The target is a RidA family protein.

Target sequence: MTTHDVAGRELITLESTPATAPYSAAVALGDLVWTSGALPTQPDGSCPADFGDQVRAALTNLESQLNAAGADWSTVLKINGYVSDVERLPELNRVYEEVVNVHGKPARTTVEVSRFRGRVQVEFEAVAHRRSA

Starting binder: VILNENEVFSEESRRRALRYFRALAEQARRAPGLSERERALLRALERAIERIARAPEFTRDLINDAYDLAVALYGFV

Here is the predicted structure of the unmutated complex.
């Protein structure tokens, strides 16, 4: 479901985007897409205990947001990653190589943050190109 | 940093957590057009709140269970 506002932005929601969410899943302007942060939340609301599983779940959610906006891994320009523990970057990188980099390597920044809510240990967001409708 | 799931918090912290999560649950309950998935998450959050209220000790796993459900229901970062 998309709508356009006076600025020409396309506001994108998913079926999985909560009605209570204070954000869009993604916003597009012309050929450019910005996603909201993707968390490792699974469809049942749980967060995986294993960090590698969290990375996979967050990237799966990010992919859903990209696809809803008309983008995919091959058209991503940049990924920002946020982790609660920078020492776990090797584990993140292993999963990231399997999921993202097989489609070409976007620009990337990954930093440590002091805390997430609950059990979350990782979050991703992306800027992507799409072919505007 | 990995936090100890068995860490015990104060009773004042329990009271603050209950106020916070009950307010979130009430806000979600009043929202129009909740999907079946969102209603299931709200019921799960309400059960997590009851576990916080009834547990002998207020532990990190209790608050984390509620936080995970609130994140799922509201998409908090």
């Amino acid at each position: 479901m998309t709508t356009h506002d006076v600025a020409g932005r396309e506001l994108i929601t998913l079926e999985s985007t909560p009605a209570t969410a204070p954000y869009s899943a993604a916003v597009a302007l012309g050929d450019l897409v910005w996603t909201s942060g993707a968390l490792p939340t699974q469809p049942d609301g749980s967060c995986p205990a294993d960090f590698g599983d969290q990375v996979r779940a967050a990237l799966t959610n990010l992919e859903s947001q990209l696809n809803a906006a008309g983008a995919d891994w091959s058209t991503v320009l940049k990924i920002n990653g946020y982790v609660s523990d920078v020492e776990r970057l090797p584990e993140l990188n292993r999963v990231y190589e399997e999921v993202v980099n097989v489609h070409g390597k976007p620009a990337r920044t990954t930093v440590e943050v002091s805390r997430f809510r609950g059990r979350v240990q990782v979050e991703f967001e992306a800027v992507a190109h799409r072919r505007s409708a | 940093v990995i936090l100890n799931e068995n860490e015990v918090f104060s009773e004042e912290s329990r009271r603050r957590a209950l106020r916070y999560f009950r307010a979130l649950a009430e806000q979600a309950r009043r929202a129009p057009g909740l999907s079946e998935r969102e209603r299931a998450l709200l019921r799960a959050l309400e059960r997590a709140i009851e576990r916080i209220a009834r547990a002998p000790e207020f532990t990190r796993d209790l608050i984390n269970d509620a936080y995970d459900l609130a994140v799922a229901l509201y998409g908090f970062v």

Every structure and binding effect described here is a computational prediction, not a measurement.

## Mutant 1

Problem: Would you expect Y74F+F76W to loosen the binder's hold?

Solution: No, the predicted hold tightens. On binder helix 3, Y74 rested against target T20, whereas F74 only grazes target P18. In the binder's tail, the larger W76 keeps the contact with target R117, and V77 gains one with target Y23. The tail may fit better, though neither swap can be credited alone. Both enter the running best.

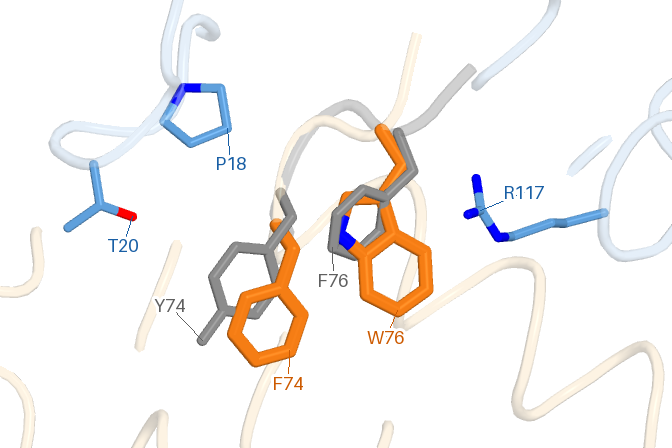
Y74F+F76W near target P18, T20 and R117, with old side chains gray, new ones orange and target residues blue. Here and below, any dashes link polar atoms that lie close in one sampled model; only those that persist from model to model count as bonds in the text.

## Mutant 2

Problem: How does R37E+Y67Q fare against the running best?

Solution: It is predicted to fare far worse. On helix 2, R37 hydrogen-bonded to the backbone of target S16, while E37 sits near target E15, where the like charges probably repel. Q67 keeps the tyrosine's contacts with target R117 and G118.

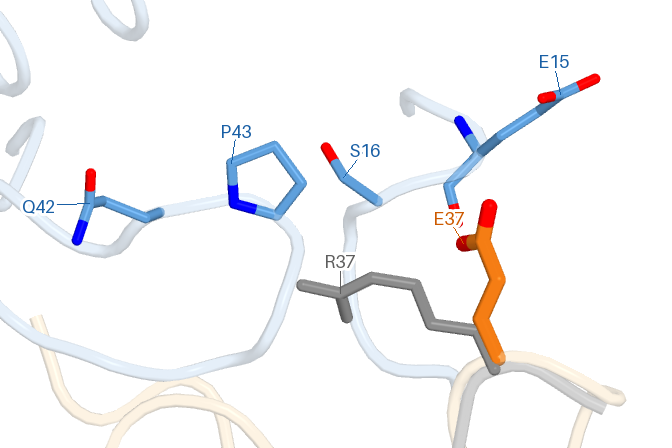
R37E near target E15, S16, Q42 and P43.

## Mutant 3

Problem: Should N64Y+G75I go into affinity maturation?

Solution: No, it severely undermines predicted binding. Binder N64 lay against target G118 and R119, and the backbone of binder G75 hydrogen-bonded to target Y23. The mutant cannot be placed reliably, so crowding by the bulkier side chains is only a guess.

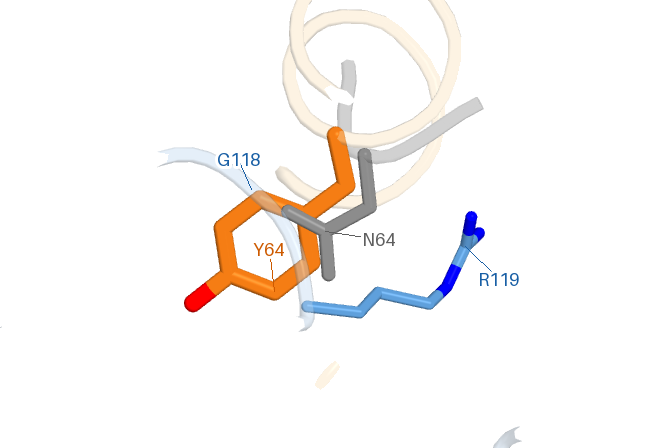
N64Y near target G118 and R119.

## Mutant 4

Problem: If E38L+G75I were made, would binding suffer?

Solution: Yes, modelled binding suffers badly, and no dependable complex emerges. On helix 2, E38 touched target P18 and hydrogen-bonded to the backbone of target A19. Leucine's side chain cannot make that bond, although replacing the tail glycine may also matter.

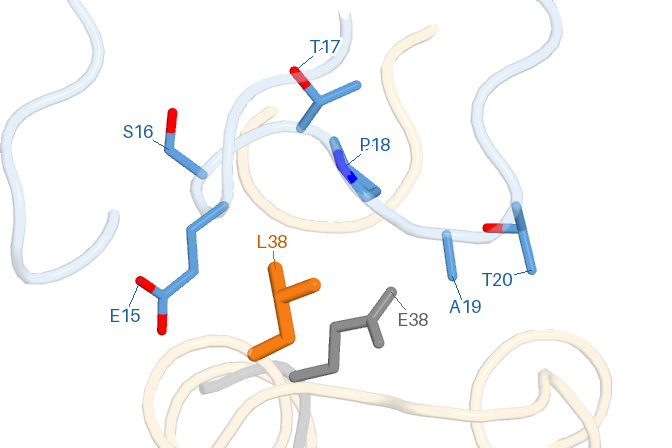
E38L beside target residues E15 to T20.

## Mutant 5

Problem: True or false: D65Y+A72W would outperform the running best.

Solution: False, it is predicted to fall far behind, with its placement uncertain. On helix 3, D65 formed a salt bridge with target R119, and A72 sat against target G45. Tyrosine removes the charge, and tryptophan may be too large for the alanine's space.

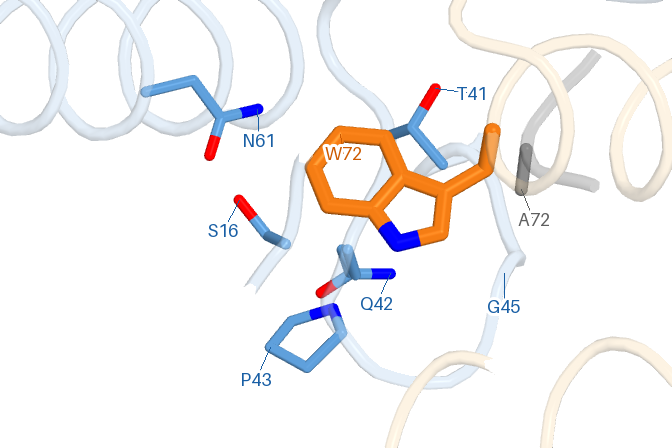
A72W near target T41, Q42, P43 and G45.

## Mutant 6

Problem: Would you expect R37Y+W76F to loosen the hold?

Solution: Yes, the computed hold loosens greatly. The swaps remove the arginine that bonded to target S16 and shrink the ring lying on target R117. Without a trustworthy bound structure, the contacts cannot say which matters more.

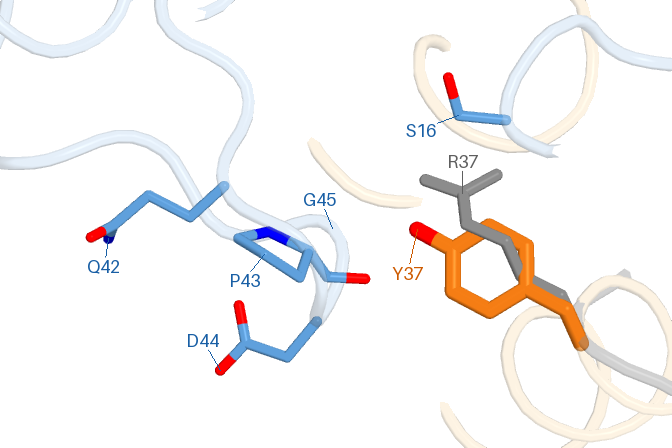
R37Y, laid onto the earlier design's pose, near target S16 and Q42 to G45.

## Mutant 7

Problem: How does L41I+Y67E compare with the running best?

Solution: It fares better in the prediction. On helix 2, I41 settles against target D44 and G45, which leucine only brushed. On helix 3, E67 still touches target R117 and G118 and adds a salt bridge to that arginine. Closer packing and complementary charge may both help, and both swaps are carried forward.

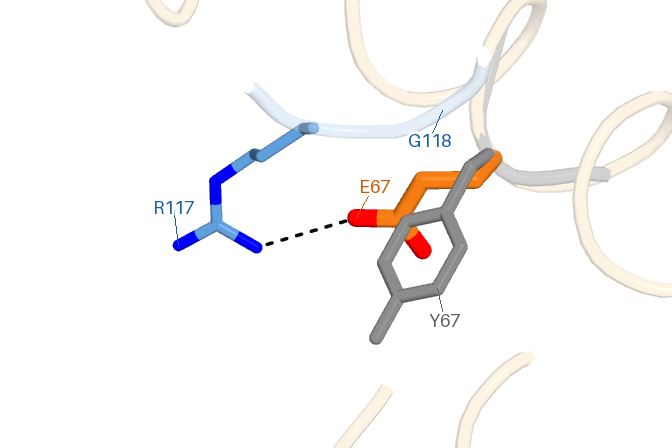
Y67E near target R117 and G118.

## Mutant 8

Problem: Does G75F+V77I belong in the affinity-maturation round?

Solution: No, it weakens predicted binding. In the tail, F75 touches target A21 and Y23 but loses glycine's backbone hydrogen bond to the latter. I77 keeps valine's contacts with target Y23 and G37 but loses target L39. The extra bulk apparently does not repay these losses.

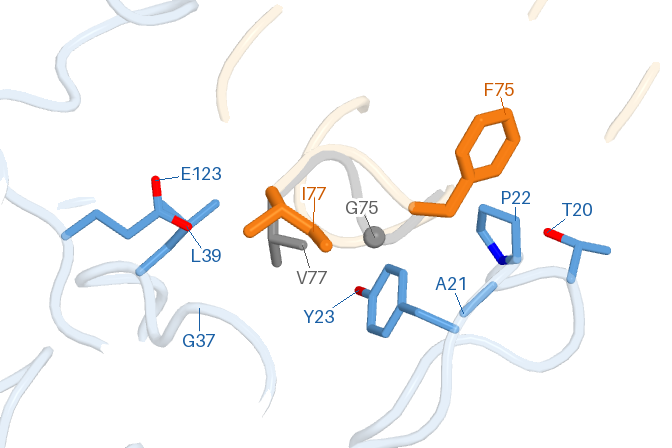
G75F+V77I near target A21, Y23, G37 and L39.

## Mutant 9

Problem: Would binding suffer with E67L+D68Y?

Solution: Yes, it is expected to suffer heavily. These helix 3 acids formed salt bridges with target R117 and R119 respectively, and D68 also bonded to the latter's backbone. The new contacts are uncertain, but losing both charges is a plausible cause.

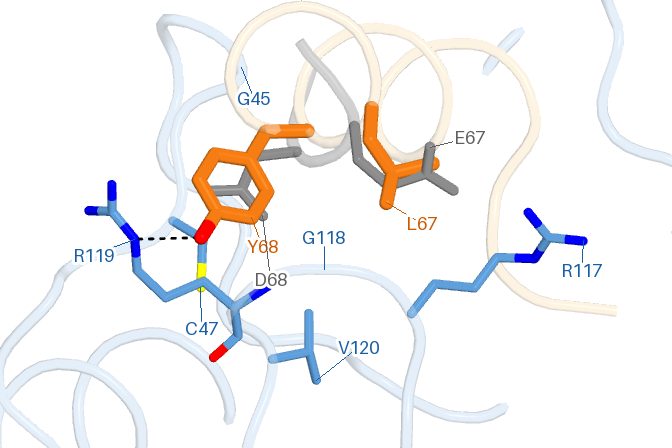
E67L+D68Y near target C47 and R117 to V120.

## Mutant 10

Problem: True or false: N64H+D68M would beat the running best.

Solution: False, its predicted binding is far poorer. Binder H64 loses asparagine's contact with target G118. M68 spreads over target C47 and G118 to V120, but gives up aspartate's salt bridge and hydrogen bond to target R119. Nonpolar contact seems a poor substitute.

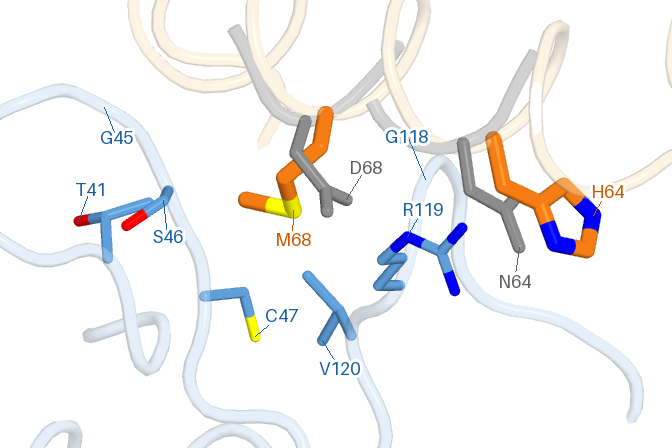
N64H+D68M near target C47, G118, R119 and V120.

## Mutant 11

Problem: Would you expect D61R+L69E to weaken the binder's grip?

Solution: Yes, the modelled grip weakens sharply. On helix 3, R61 replaces a salt bridge to target R119 with a likely repulsion. L69 rested on target G45, whereas E69 finds no lasting partner.

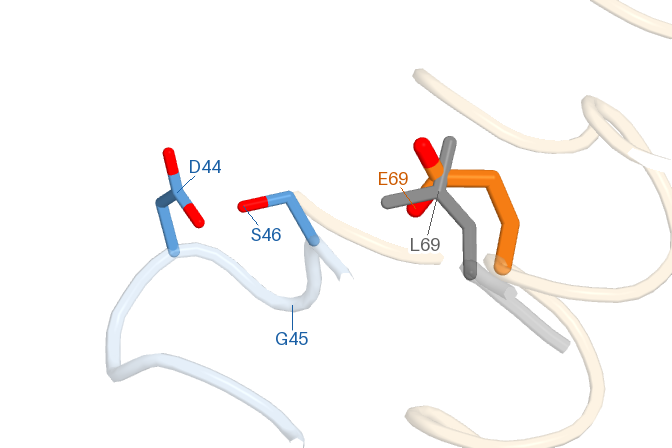
L69E near target D44, G45 and S46.

## Mutant 12

Problem: How does E38M+D68M fare?

Solution: Far worse than the running best, by prediction. Binder M38 still touches target P18 but loses the backbone bond to target A19. M68 again trades polar links to target R119 for broader packing. Either polar loss could be responsible.

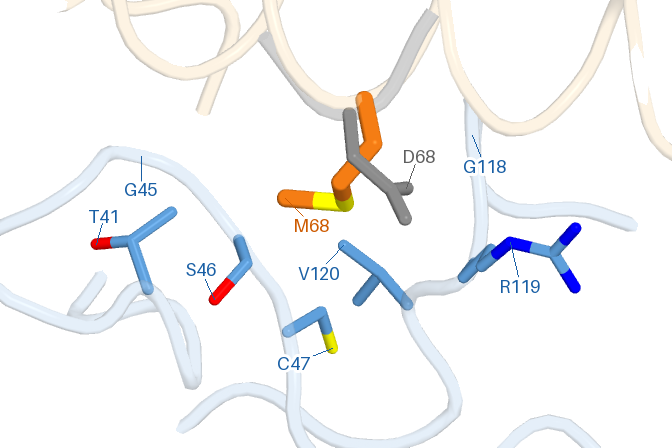
D68M near target S46, C47 and G118 to V120.

## Mutant 13

Problem: Should E38I+D65L advance to affinity maturation?

Solution: No, computed binding drops steeply, and the binder's position is unresolved. These nonpolar side chains can reproduce neither E38's hydrogen bond to target A19 nor D65's salt bridge to target R119, which may explain the drop.

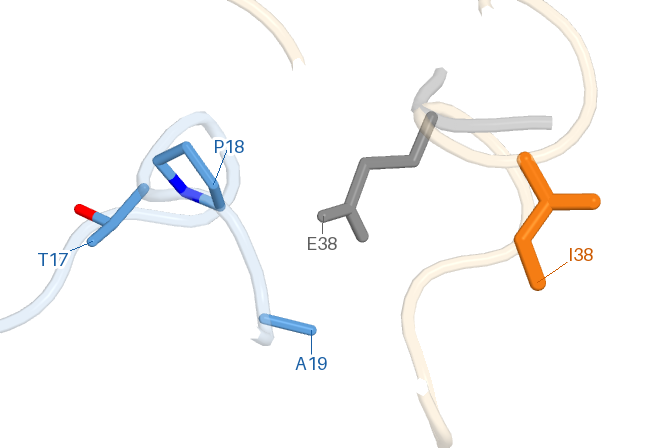
E38I, laid onto the earlier design's pose, near target T17, P18 and A19.

## Mutant 14

Problem: If Y20F+D68T were made, would binding suffer?

Solution: Yes, predicted binding suffers. On helix 1, F20 loses tyrosine's faint contact with target R117. T68 keeps the hydrogen bond to the backbone of target R119 but loses the salt bridge, suggesting that the charge itself matters.

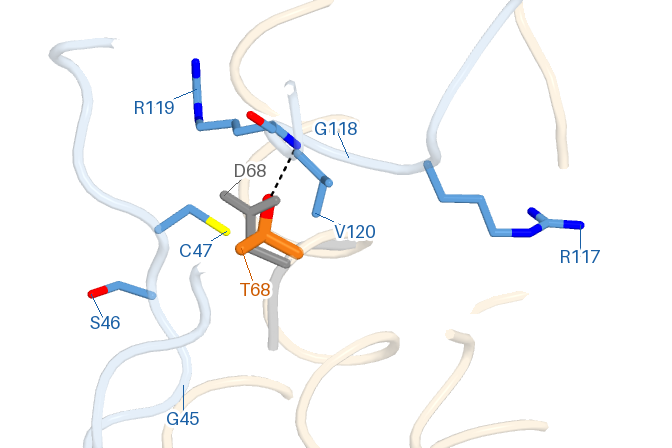
D68T near target S46, C47 and R119.

## Mutant 15

Problem: True or false: A28L+I63S would outperform the running best.

Solution: True, it is predicted to bind better. On helix 1, L28 just reaches target T20, where alanine had no stable contact. Position 63 on helix 3 has none before or after. Elsewhere, binder E5 regains a salt bridge to target R119 as binder D61 loses one. The contacts do not clearly explain the gain. Both swaps are kept.

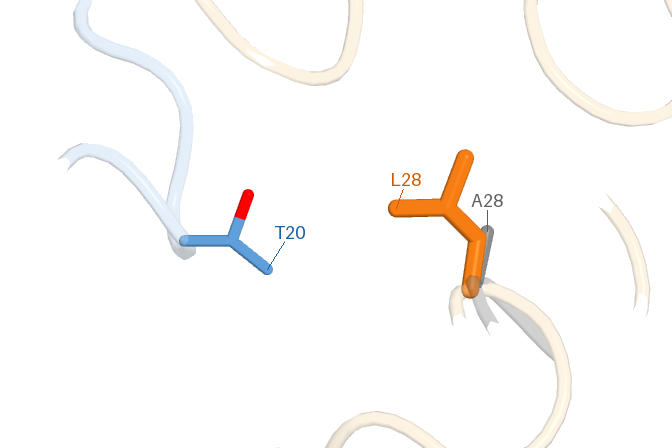
A28L near target T20.

## Mutant 16

Problem: Would you expect I41L+D68N to loosen the hold?

Solution: Yes, the predicted hold is much looser. Binder L41 keeps contact with target D44 but loses target G45. N68, close to aspartate in shape, preserves the backbone bond to target R119 without the salt bridge. Lost charge and reduced packing may both contribute.

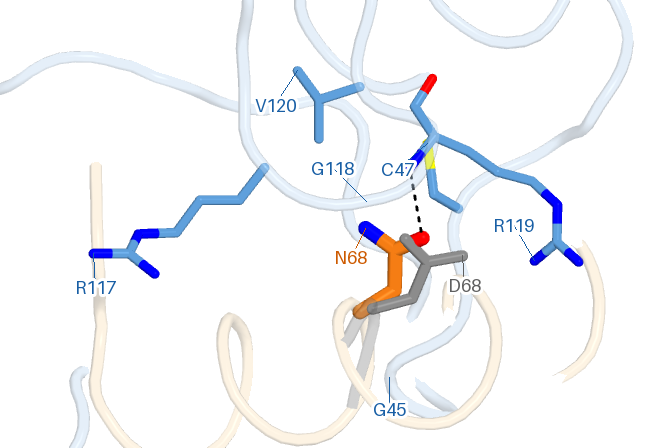
D68N near target C47, G118 and R119.

## What the predictions favor

The overall best is mutant 15, carrying A28L+L41I+I63S+Y67E+Y74F+F76W. It is predicted to bind far better than the start, with a confidently modelled interface.

Final binder: VILNENEVFSEESRRRALRYFRALAEQLRRAPGLSERERAILRALERAIERIARAPEFTRDLSNDAEDLAVALFGWV

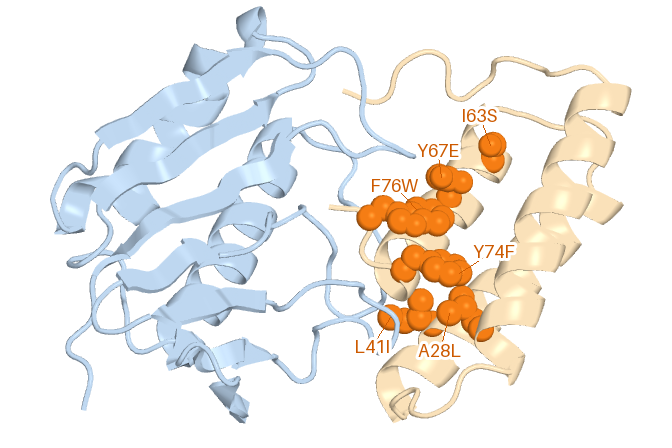
The final complex, with the target pale blue, the binder pale orange and side chains that differ from the start as orange spheres.

Because the swaps come in pairs, preferences at single positions are inferences. Above all, the predictions favor an acidic face on binder helix 3, with D61, D65 and D68 around target R119 and E67 paired with target R117. On the same helix, modestly sized N64 lies against target G118 and R119, while nonpolar L69 and small A72 cover target G45.

On helix 2, they favor positive R37 near target S16 and P43, E38 hydrogen-bonding to target A19, and branched I41 against target D44 and G45. In the tail, they favor glycine at 75 beside target Y23, aromatic W76 on target R117, and compact V77 by target L39.

They argue against reversing the charge at binder positions 37 or 61, adding bulk at 64, 72 or 75, and replacing the acids at 38, 65 or 68, even where the replacement touches more of the target.